The site on this DUF4242 domain-containing protein from Actinomycetes asks a binder to handle two kinds of chemistry at once. Alanine, isoleucine and leucine form a nonpolar surface across its helices and loops, but acidic side chains lie among them, and carboxylates are costly to bury without polar partners. The binder is a 124-residue nanobody.

Target sequence: MPRFMDFHDHLQLPPEAIADIGAGARDGATDAYGVRQVELYHNPEGKVWCVLEAPDEDAVRKHHAALDVPCGHVHRVESLM

Starting binder: QVQLQESGGGLVQAGGSLRLSCAASGRTFSNYAVGWFRQAPGKEREFVATVNRSGSTTVYADFVKGRFTLSRDNAKNMVYLQMNSLKPEDTAVYYCGAARLMWRYDDPERYDYWGQGTQVTVSS

Modelled complex:
Amino acid sequence: MPRFMDFHDHLQLPPEAIADIGAGARDGATDAYGVRQVELYHNPEGKVWCVLEAPDEDAVRKHHAALDVPCGHVHRVESLM
Amino acid sequence: QVQLQESGGGLVQAGGSLRLSCAASGRTFSNYAVGWFRQAPGKEREFVATVNRSGSTTVYADFVKGRFTLSRDNAKNMVYLQMNSLKPEDTAVYYCGAARLMWRYDDPERYDYWGQGTQVTVSS
């Protein structure tokens, strides 16, 4: 499954909604577009980095649209480890 | 604090149509995704359809493919489920539920608020 990374300068969701995404990711949940949250990072400034598995970039963009979250640049990535 | 009330259920012949409504009280309804579930006697509550907060994205269960249409009007605090080509298998109590997020949309445990349900009966 292709892996994608994106960045949010500020994720416009309530903290409890972000926690729900994290819980679903730990359970291995996928959304209607086949998108699975692999990693979800944040820092003290409120910036968020997402690592997603998805069939393609269009699925990632639909995933964000369904959450009513703006979607910026989406990068296809692979691990070097 | 969202209170939900379903309406529009009733008795209809197979092949007929009904429109269910989910009316919300509370000024924060537009902050919630809304899902429809149904429950027949002796069965578990089953996912029918959900719509995100803005109304821009809808997801449907496979068994309603092409027959049901879900929409919302945030100005009126209303969600509508148009049900066409109804079958006896669609007989159930239909519930609307509200969740903060359209994530795990088919899991009823993700919905924080529920209506009391409206009965839909489809005769053969």
């Amino acid at each position: 499954m292709p892996r994608f990374m994106d960045f949010h300068d500020h994720l416009q969701l309530p903290p409890e909604a972000i926690a729900d995404i994290g819980a679903g990711a730990r359970d291995g949940a996928t959304d209607a577009y086949g998108v699975r949250q692999v990693e979800l990072y944040h820092n003290p400034e409120g910036k968020v980095w997402c690592v997603l598995e998805a069939p393609d970039e269009d699925a990632v963009r639909k995933h964000h649209a369904a959450l009513d979250v703006p979607c910026g640049h989406v990068h296809r990535v692979e691990s070097l480890m | 604090q969202v209170q939900l009330q379903e309406s529009g259920g009733g008795l209809v012949q197979a092949g007929g149509s009904l429109r269910l409504s989910c009316a919300a009280s509370g000024r924060t309804f537009s902050n919630y995704a809304v899902g429809w579930f149904r429950q027949a006697p002796g069965k578990e509550r089953e996912f029918v359809a959900t719509v995100n907060r803005s109304g821009s994205t809808t997801v449907y269960a496979d068994f309603v493919k092409g027959r049901f249409t879900l929409s919302r009007d945030n100005a009126k605090n209303m969600v509508y489920l148009q049900m066409n080509s109804l079958k006896p298998e669609d007989t159930a109590v239909y519930y609307c539920g509200a969740a903060r997020l359209m994530w795990r949309y088919d899991d009823p445990e993700r919905y924080d608020y529920w209506g009391q349900g409206t009965q839909v009966t489809v005769s053969s």

Every structure and outcome here comes from comparing computed models of the complex, and none is measured. Numbering runs sequentially along each chain and follows no antibody scheme. Residues belong to the binder unless identified as the target's.

At the start, N52, R53 and S54 in CDR2 all hydrogen-bond to target D68, with R53 adding a salt bridge. In CDR3, L101 and W103 cover the surface around target I21, and R104 pairs with target D27. Each step mutates the working design, the best so far, which is initially this starting binder.

After M102→F + W103→I in CDR3, the binder is predicted to bind more loosely. M102 only grazes target A66 and L67, but W103 lies against target D20, I21, G24 and H63 and hydrogen-bonds to the backbone of that aspartate. Isoleucine has neither the broad ring nor its NH donor, which may matter here, though the variant cannot be placed reliably. Neither mutation is kept.

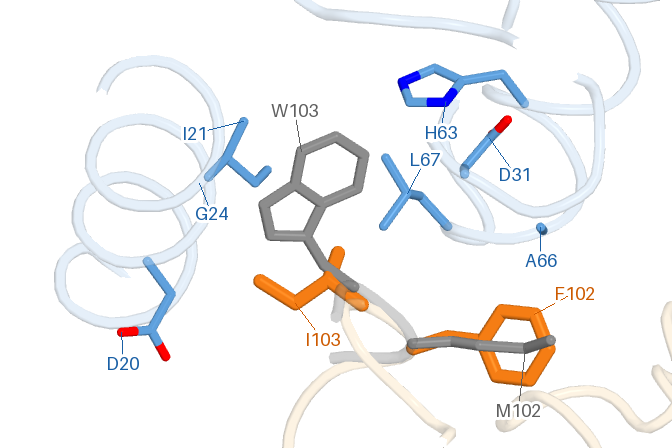
M102→F + W103→I near target D20, I21, H63 and L67, with old side chains in gray, new ones in orange and target residues in blue. Throughout, dashed lines are the polar contacts of just the one model drawn; the description keeps to bonds found in a majority of the models.

When M102→F + R104→L is applied, modelled contact with the target should weaken. R104 forms a salt bridge with target D27 and rests on target A29. Leucine cannot pair with a carboxylate, a plausible cost, but without a dependable structure its effect cannot be told from that of phenylalanine. The working design stands.

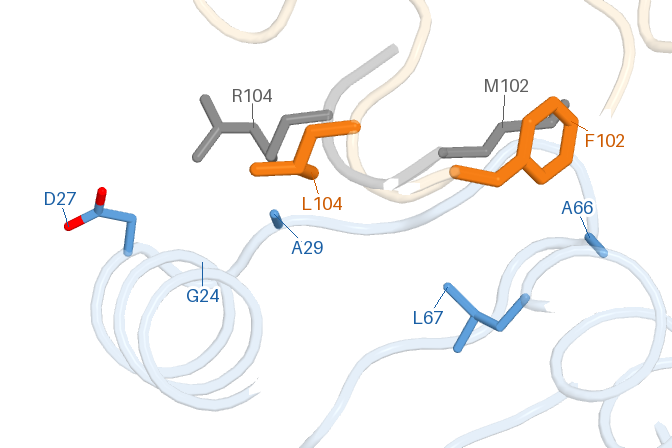
M102→F + R104→L with target D27, A29, A66 and L67.

Scoring L101→Y + Y105→T suggests poorer predicted binding. L101 nestles among target L13, A17, I21 and L67, while Y105 leans on target A32. Tyrosine may be too bulky for the first spot and threonine too short for the second, although the new geometry is uncertain. Both are dropped.

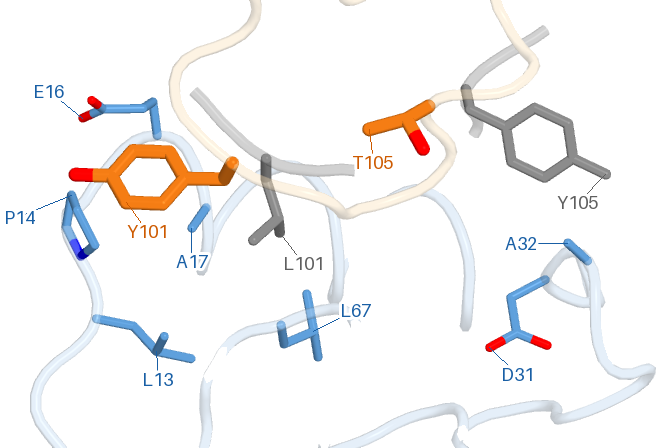
L101→Y + Y105→T with target L13, A17, A32 and L67.

After R104→S + R110→Y, looser binding is expected. R104 loses the charge that pairs with target D27, and R110, a CDR3 residue just brushing target D20, also becomes neutral. No trustworthy pose emerges, but removing two positive charges probably reduces attraction to this acidic surface. The arginines stay.

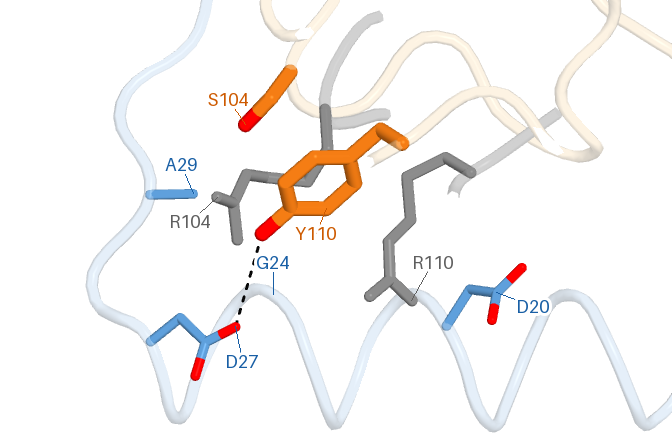
R104→S + R110→Y with target D20, G24, D27 and A29.

When L101→K + R110→N is applied, predicted binding weakens sharply. R110 has only its marginal contact with target D20 to lose, whereas lysine brings a charge to where L101 meets nonpolar target side chains. Stripping water from that charge could explain the loss, though the model leaves its position unresolved. The pair is discarded.

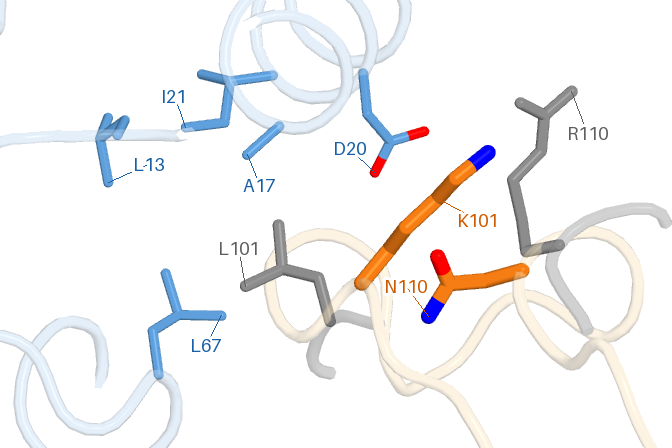
L101→K + R110→N with target L13, A17, D20, I21 and L67.

Scoring S54→L + R110→G suggests much poorer computed binding. Leucine lacks the hydroxyl through which S54 bonds to target D68, and glycine in place of the lightly engaged R110 may make CDR3 more flexible. Both explanations are inferences, since the variant has no settled placement. Neither mutation goes forward.

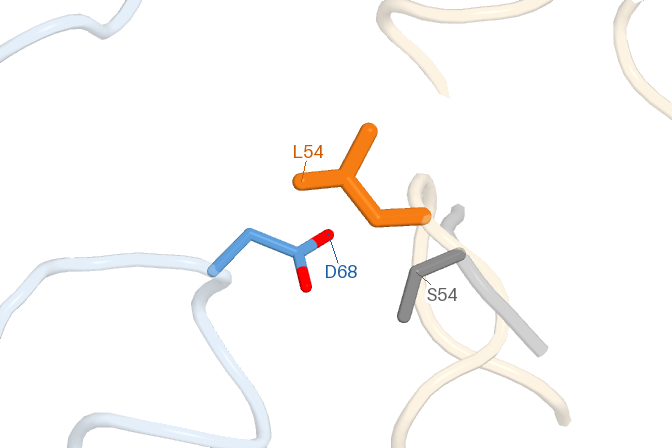
S54→L beside target D68.

After S54→D + Y105→L, the binder is expected to bind far more loosely. Aspartate turns a hydrogen-bond partner of target D68 into a like charge, and leucine replaces the ring resting on target A32. Repulsion is a reasonable suspect, but the modelled complex is too uncertain to confirm it. The working design is unchanged.

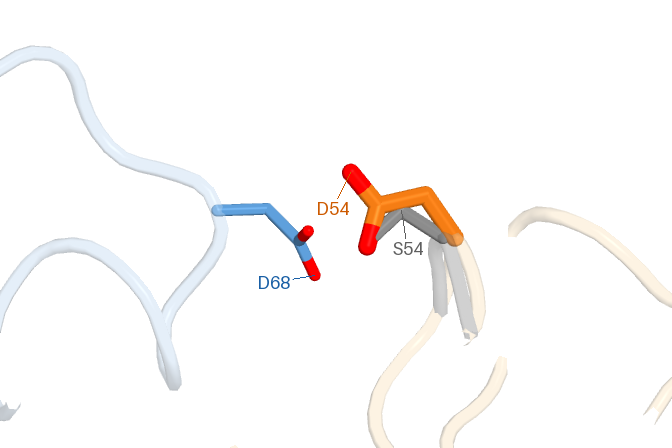
S54→D beside target D68, with the variant laid onto the earlier design's pose.

When A99→S + L101→T + M102→F is applied in CDR3, the computed association weakens. A99 has no consistent target contact and M102 very little, so the clearest change is a shorter, more polar residue where L101 meets target L13, A17, I21 and L67. The new contacts cannot be read with confidence, and the trio is set aside.

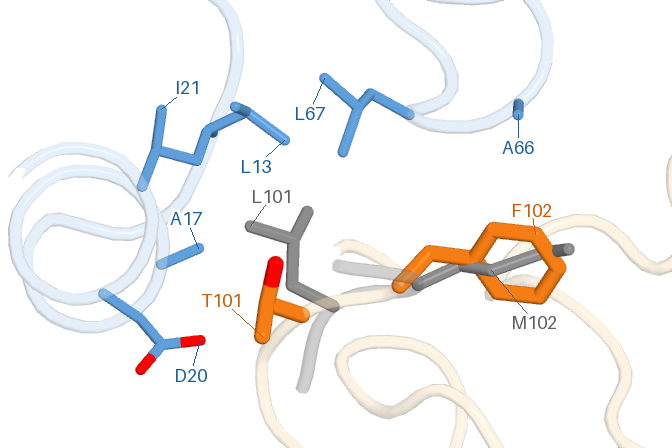
L101→T + M102→F with target A17, D20, I21, A66 and L67.

Scoring T57→Y + R100→K + M102→W points to lower predicted affinity. T57 in CDR2 sits against target A66, while R100 in CDR3 skims target P14 and M102 skims target A66 and L67. Two large rings near the same alanine might crowd the interface, though no reliable structure shows this. None is retained.

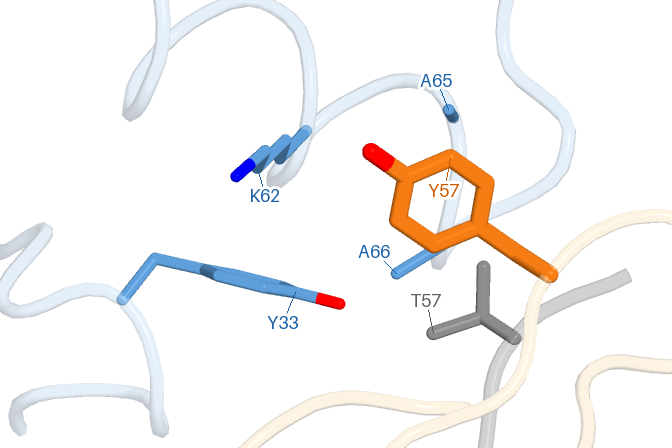
T57→Y with target Y33, K62, A65 and A66.

After S54→L + R110→H, the modelled binder holds more loosely. The hydroxyl bond to target D68 is again forfeited, along with the arginine near target D20, and the pose is indeterminate. The setback is smaller than with S54→L + R110→G, suggesting that histidine is better tolerated than glycine in this background. The pair is not adopted.

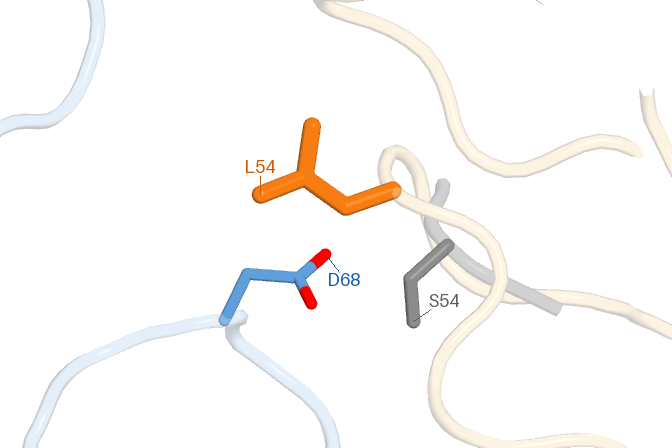
S54→L next to target D68.

When N52→Q + L101→S is applied, contact with the target is predicted to weaken greatly. N52 hydrogen-bonds to target D68 and the backbone of target A65 and A66. Glutamine's extra carbon may misalign that network, while serine offers little of L101's nonpolar surface. The variant finds no convincing placement and is dropped.

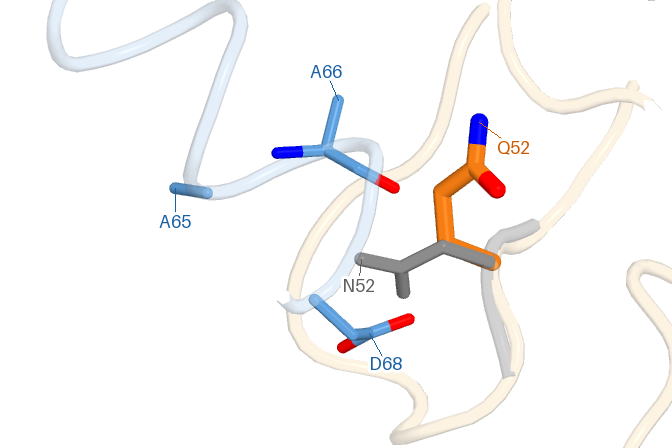
N52→Q near target A65, A66 and D68, with the variant laid onto the earlier design's pose.

Scoring L101→T + W103→I suggests much better predicted binding. T101 keeps leucine's contacts with target A17 and L67, gives up target L13 and I21, and both touches and hydrogen-bonds to target D20. I103 covers target I21 and L67, giving up tryptophan's other contacts. Elsewhere, N31 reaches target P14 and R100 settles against target E16 and D20, while R53 loses its bond to the backbone of target L67.

Each mutation has appeared in a weaker variant containing M102→F, so context matters. Together they may divide the work, with threonine serving the acid and isoleucine the nonpolar patch. This becomes the working design.

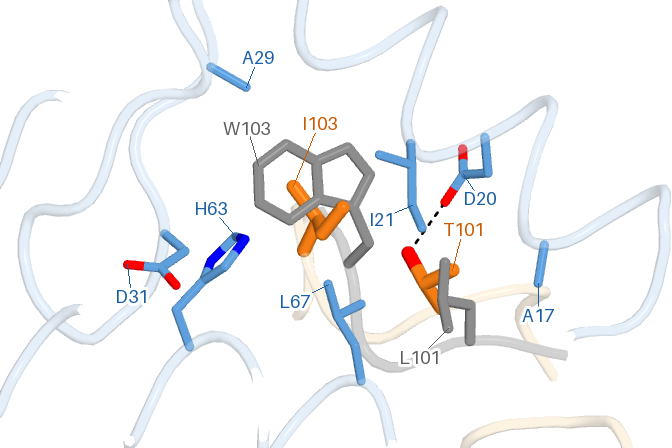
L101→T + W103→I with target A17, D20, I21 and L67.

After N31→D + T57→A, the binder is predicted to bind tighter. Binder position 31, in CDR1, still touches target P14, and position 57 still touches target A66. S56 gains a hydrogen bond to target D68 as the R53 backbone loses one. The smaller alanine may let CDR2 adjust, but these contacts do not clearly explain the gain. Both mutations are carried forward.

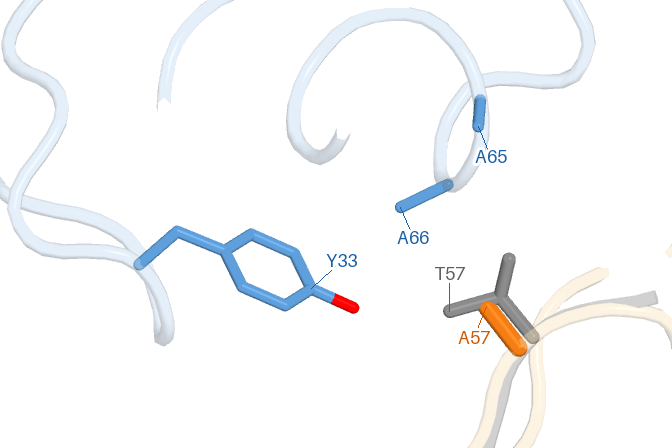
T57→A with target Y33, A65 and A66.

When V59→D + Y105→S is applied, modelled binding falls steeply. V59 in CDR2 and Y105 both rest against target A32. A carboxylate and a small hydroxyl are probably poor replacements for that nonpolar cover, though their actual positions remain unclear. The working design keeps valine and tyrosine.

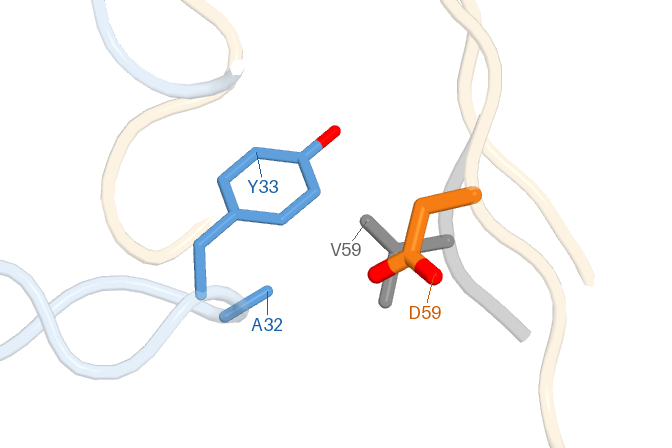
V59→D with target A32 and Y33.

Scoring N52→S + R100→K + Y105→L indicates far poorer computed affinity. Serine may be too short for N52's bonds to target A65, A66 and D68. The other mutations alter side chains lying on target E16 and D20 (R100) and target A32 (Y105). With no firm pose, the loss cannot be apportioned, and all three are rejected.

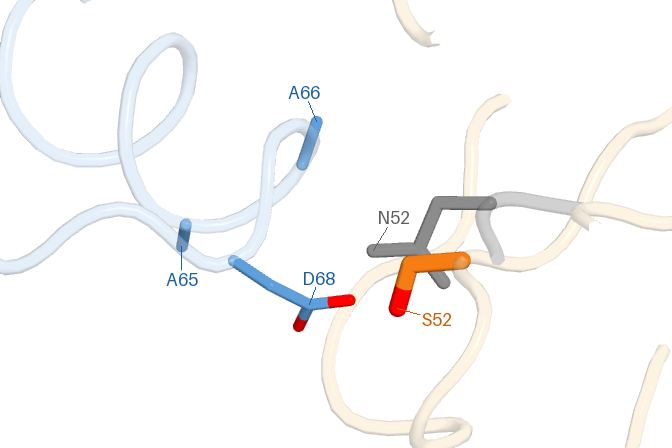
N52→S with target A65, A66 and D68.

After D31→L + R104→L, the binder is expected to bind about as before. Binder L31 leaves target P14, and R104's salt bridges to target D20 and D27 disappear. The binder shifts, letting L104 touch target Y33 and A66 and form a backbone-to-backbone hydrogen bond with target A32. V59 gains target Y33 and M102 gains target A17 and L67, while N52 loses its bonds to target A65 and D68. Gains and losses appear to cancel, and the working design stays.

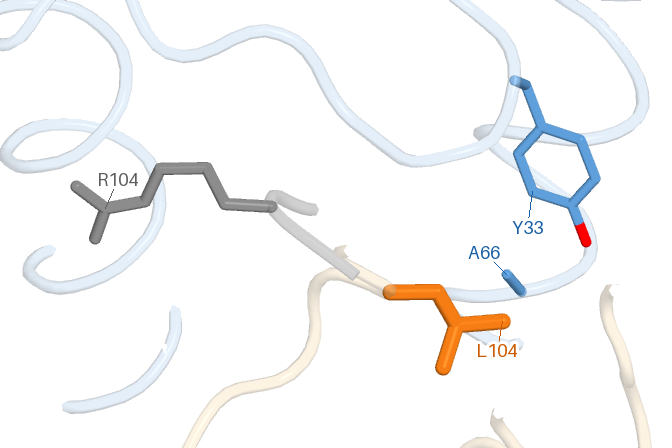
R104→L near target Y33 and A66, with the old binder laid onto the new pose.

When N52→T + T101→L is applied, predicted contact with the target weakens severely. Restoring leucine removes the hydroxyl that bonds to target D20, while threonine at 52 lacks the amide that reaches target A65, A66 and D68. Either could be responsible, and the complex is too poorly defined to decide. Neither is kept.

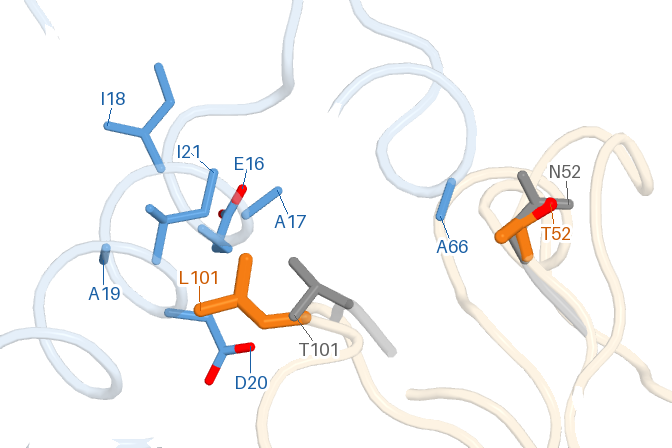
N52→T + T101→L near target A17, D20, I21 and A66, with the variant laid onto the earlier design's pose.

Scoring A99→S + M102→F + R104→L suggests better modelled binding. Position 99 still has no steady target contact. The binder shifts, and where M102 touched target A66, F102 spreads over target P14, E16, A17 and D20, bonding to that aspartate through its backbone. L104 trades arginine's salt bridges and packing for a backbone bond with target A32. I103 adds a backbone bond to target D20 and contact with target D31, and V59 reaches target Y33, while N52 loses its bonds to target A65 and D68.

Both shifted poses share R104→L, so leucine may permit a rearrangement that the phenyl ring then exploits, though no variant isolates either effect. All three mutations are kept.

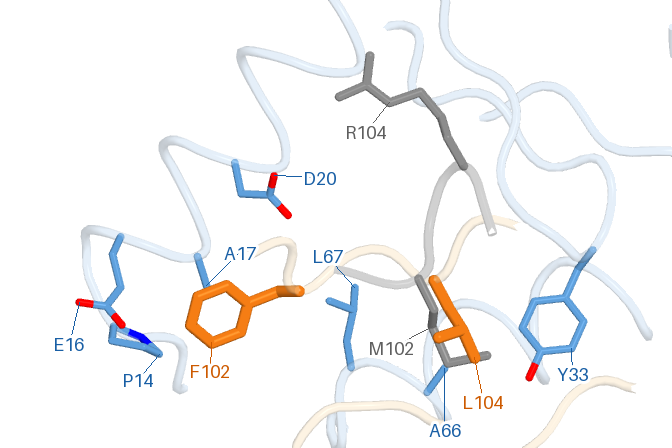
M102→F + R104→L near target P14, E16, A17, D20 and Y33, with the old binder laid onto the new pose.

The best design overall carries N31→D + T57→A + A99→S + L101→T + M102→F + W103→I + R104→L. Its interface is modelled with confidence, and it is predicted to bind far better than the starting binder.

Final sequence: QVQLQESGGGLVQAGGSLRLSCAASGRTFSDYAVGWFRQAPGKEREFVATVNRSGSATVYADFVKGRFTLSRDNAKNMVYLQMNSLKPEDTAVYYCGASRTFILYDDPERYDYWGQGTQVTVSS

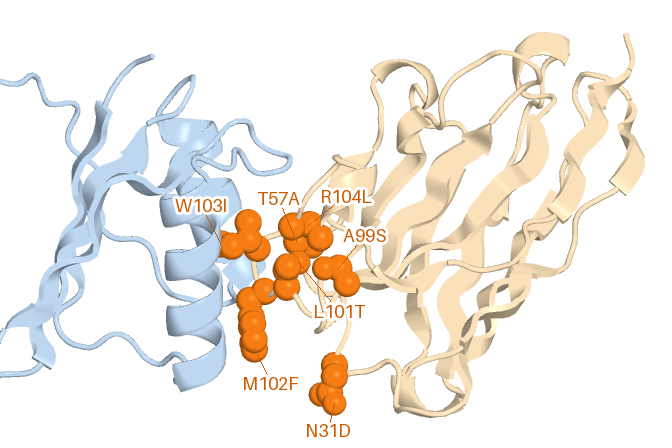
The whole final complex, with the target in pale blue, the binder in pale orange and side chains that differ from the start as orange spheres.

The predictions favor a CDR3 that gives target D20 hydrogen bonds while covering the nonpolar surface around it. That means a small hydroxyl-bearing residue at 101, an aromatic ring at 102 and a branched aliphatic residue at 103 against target I21 and L67. In the final pose, T101 simply rests on target D20, and the backbones of F102 and I103 supply the bonds. Position 104 can then be leucine, bonding through its backbone to target A32, while R110 provides the positive partner for target D27. Nonpolar V59 and aromatic Y105 cover the target loop from A29 to Y33.

In CDR2, the models prefer asparagine at 52 for the backbone of target A66, small hydroxyl donors at 54 and 56 for target D68, and a small side chain at 57. They disfavor combinations that put an acid at 54 or 59, leucine at 54, or lysine or tyrosine at 101, and those that replace N52 or Y105. Because the mutations come in groups, these preferences depend on context: F102 and L104 lower predicted affinity together in the starting binder, yet belong to the favored interface alongside T101 and I103.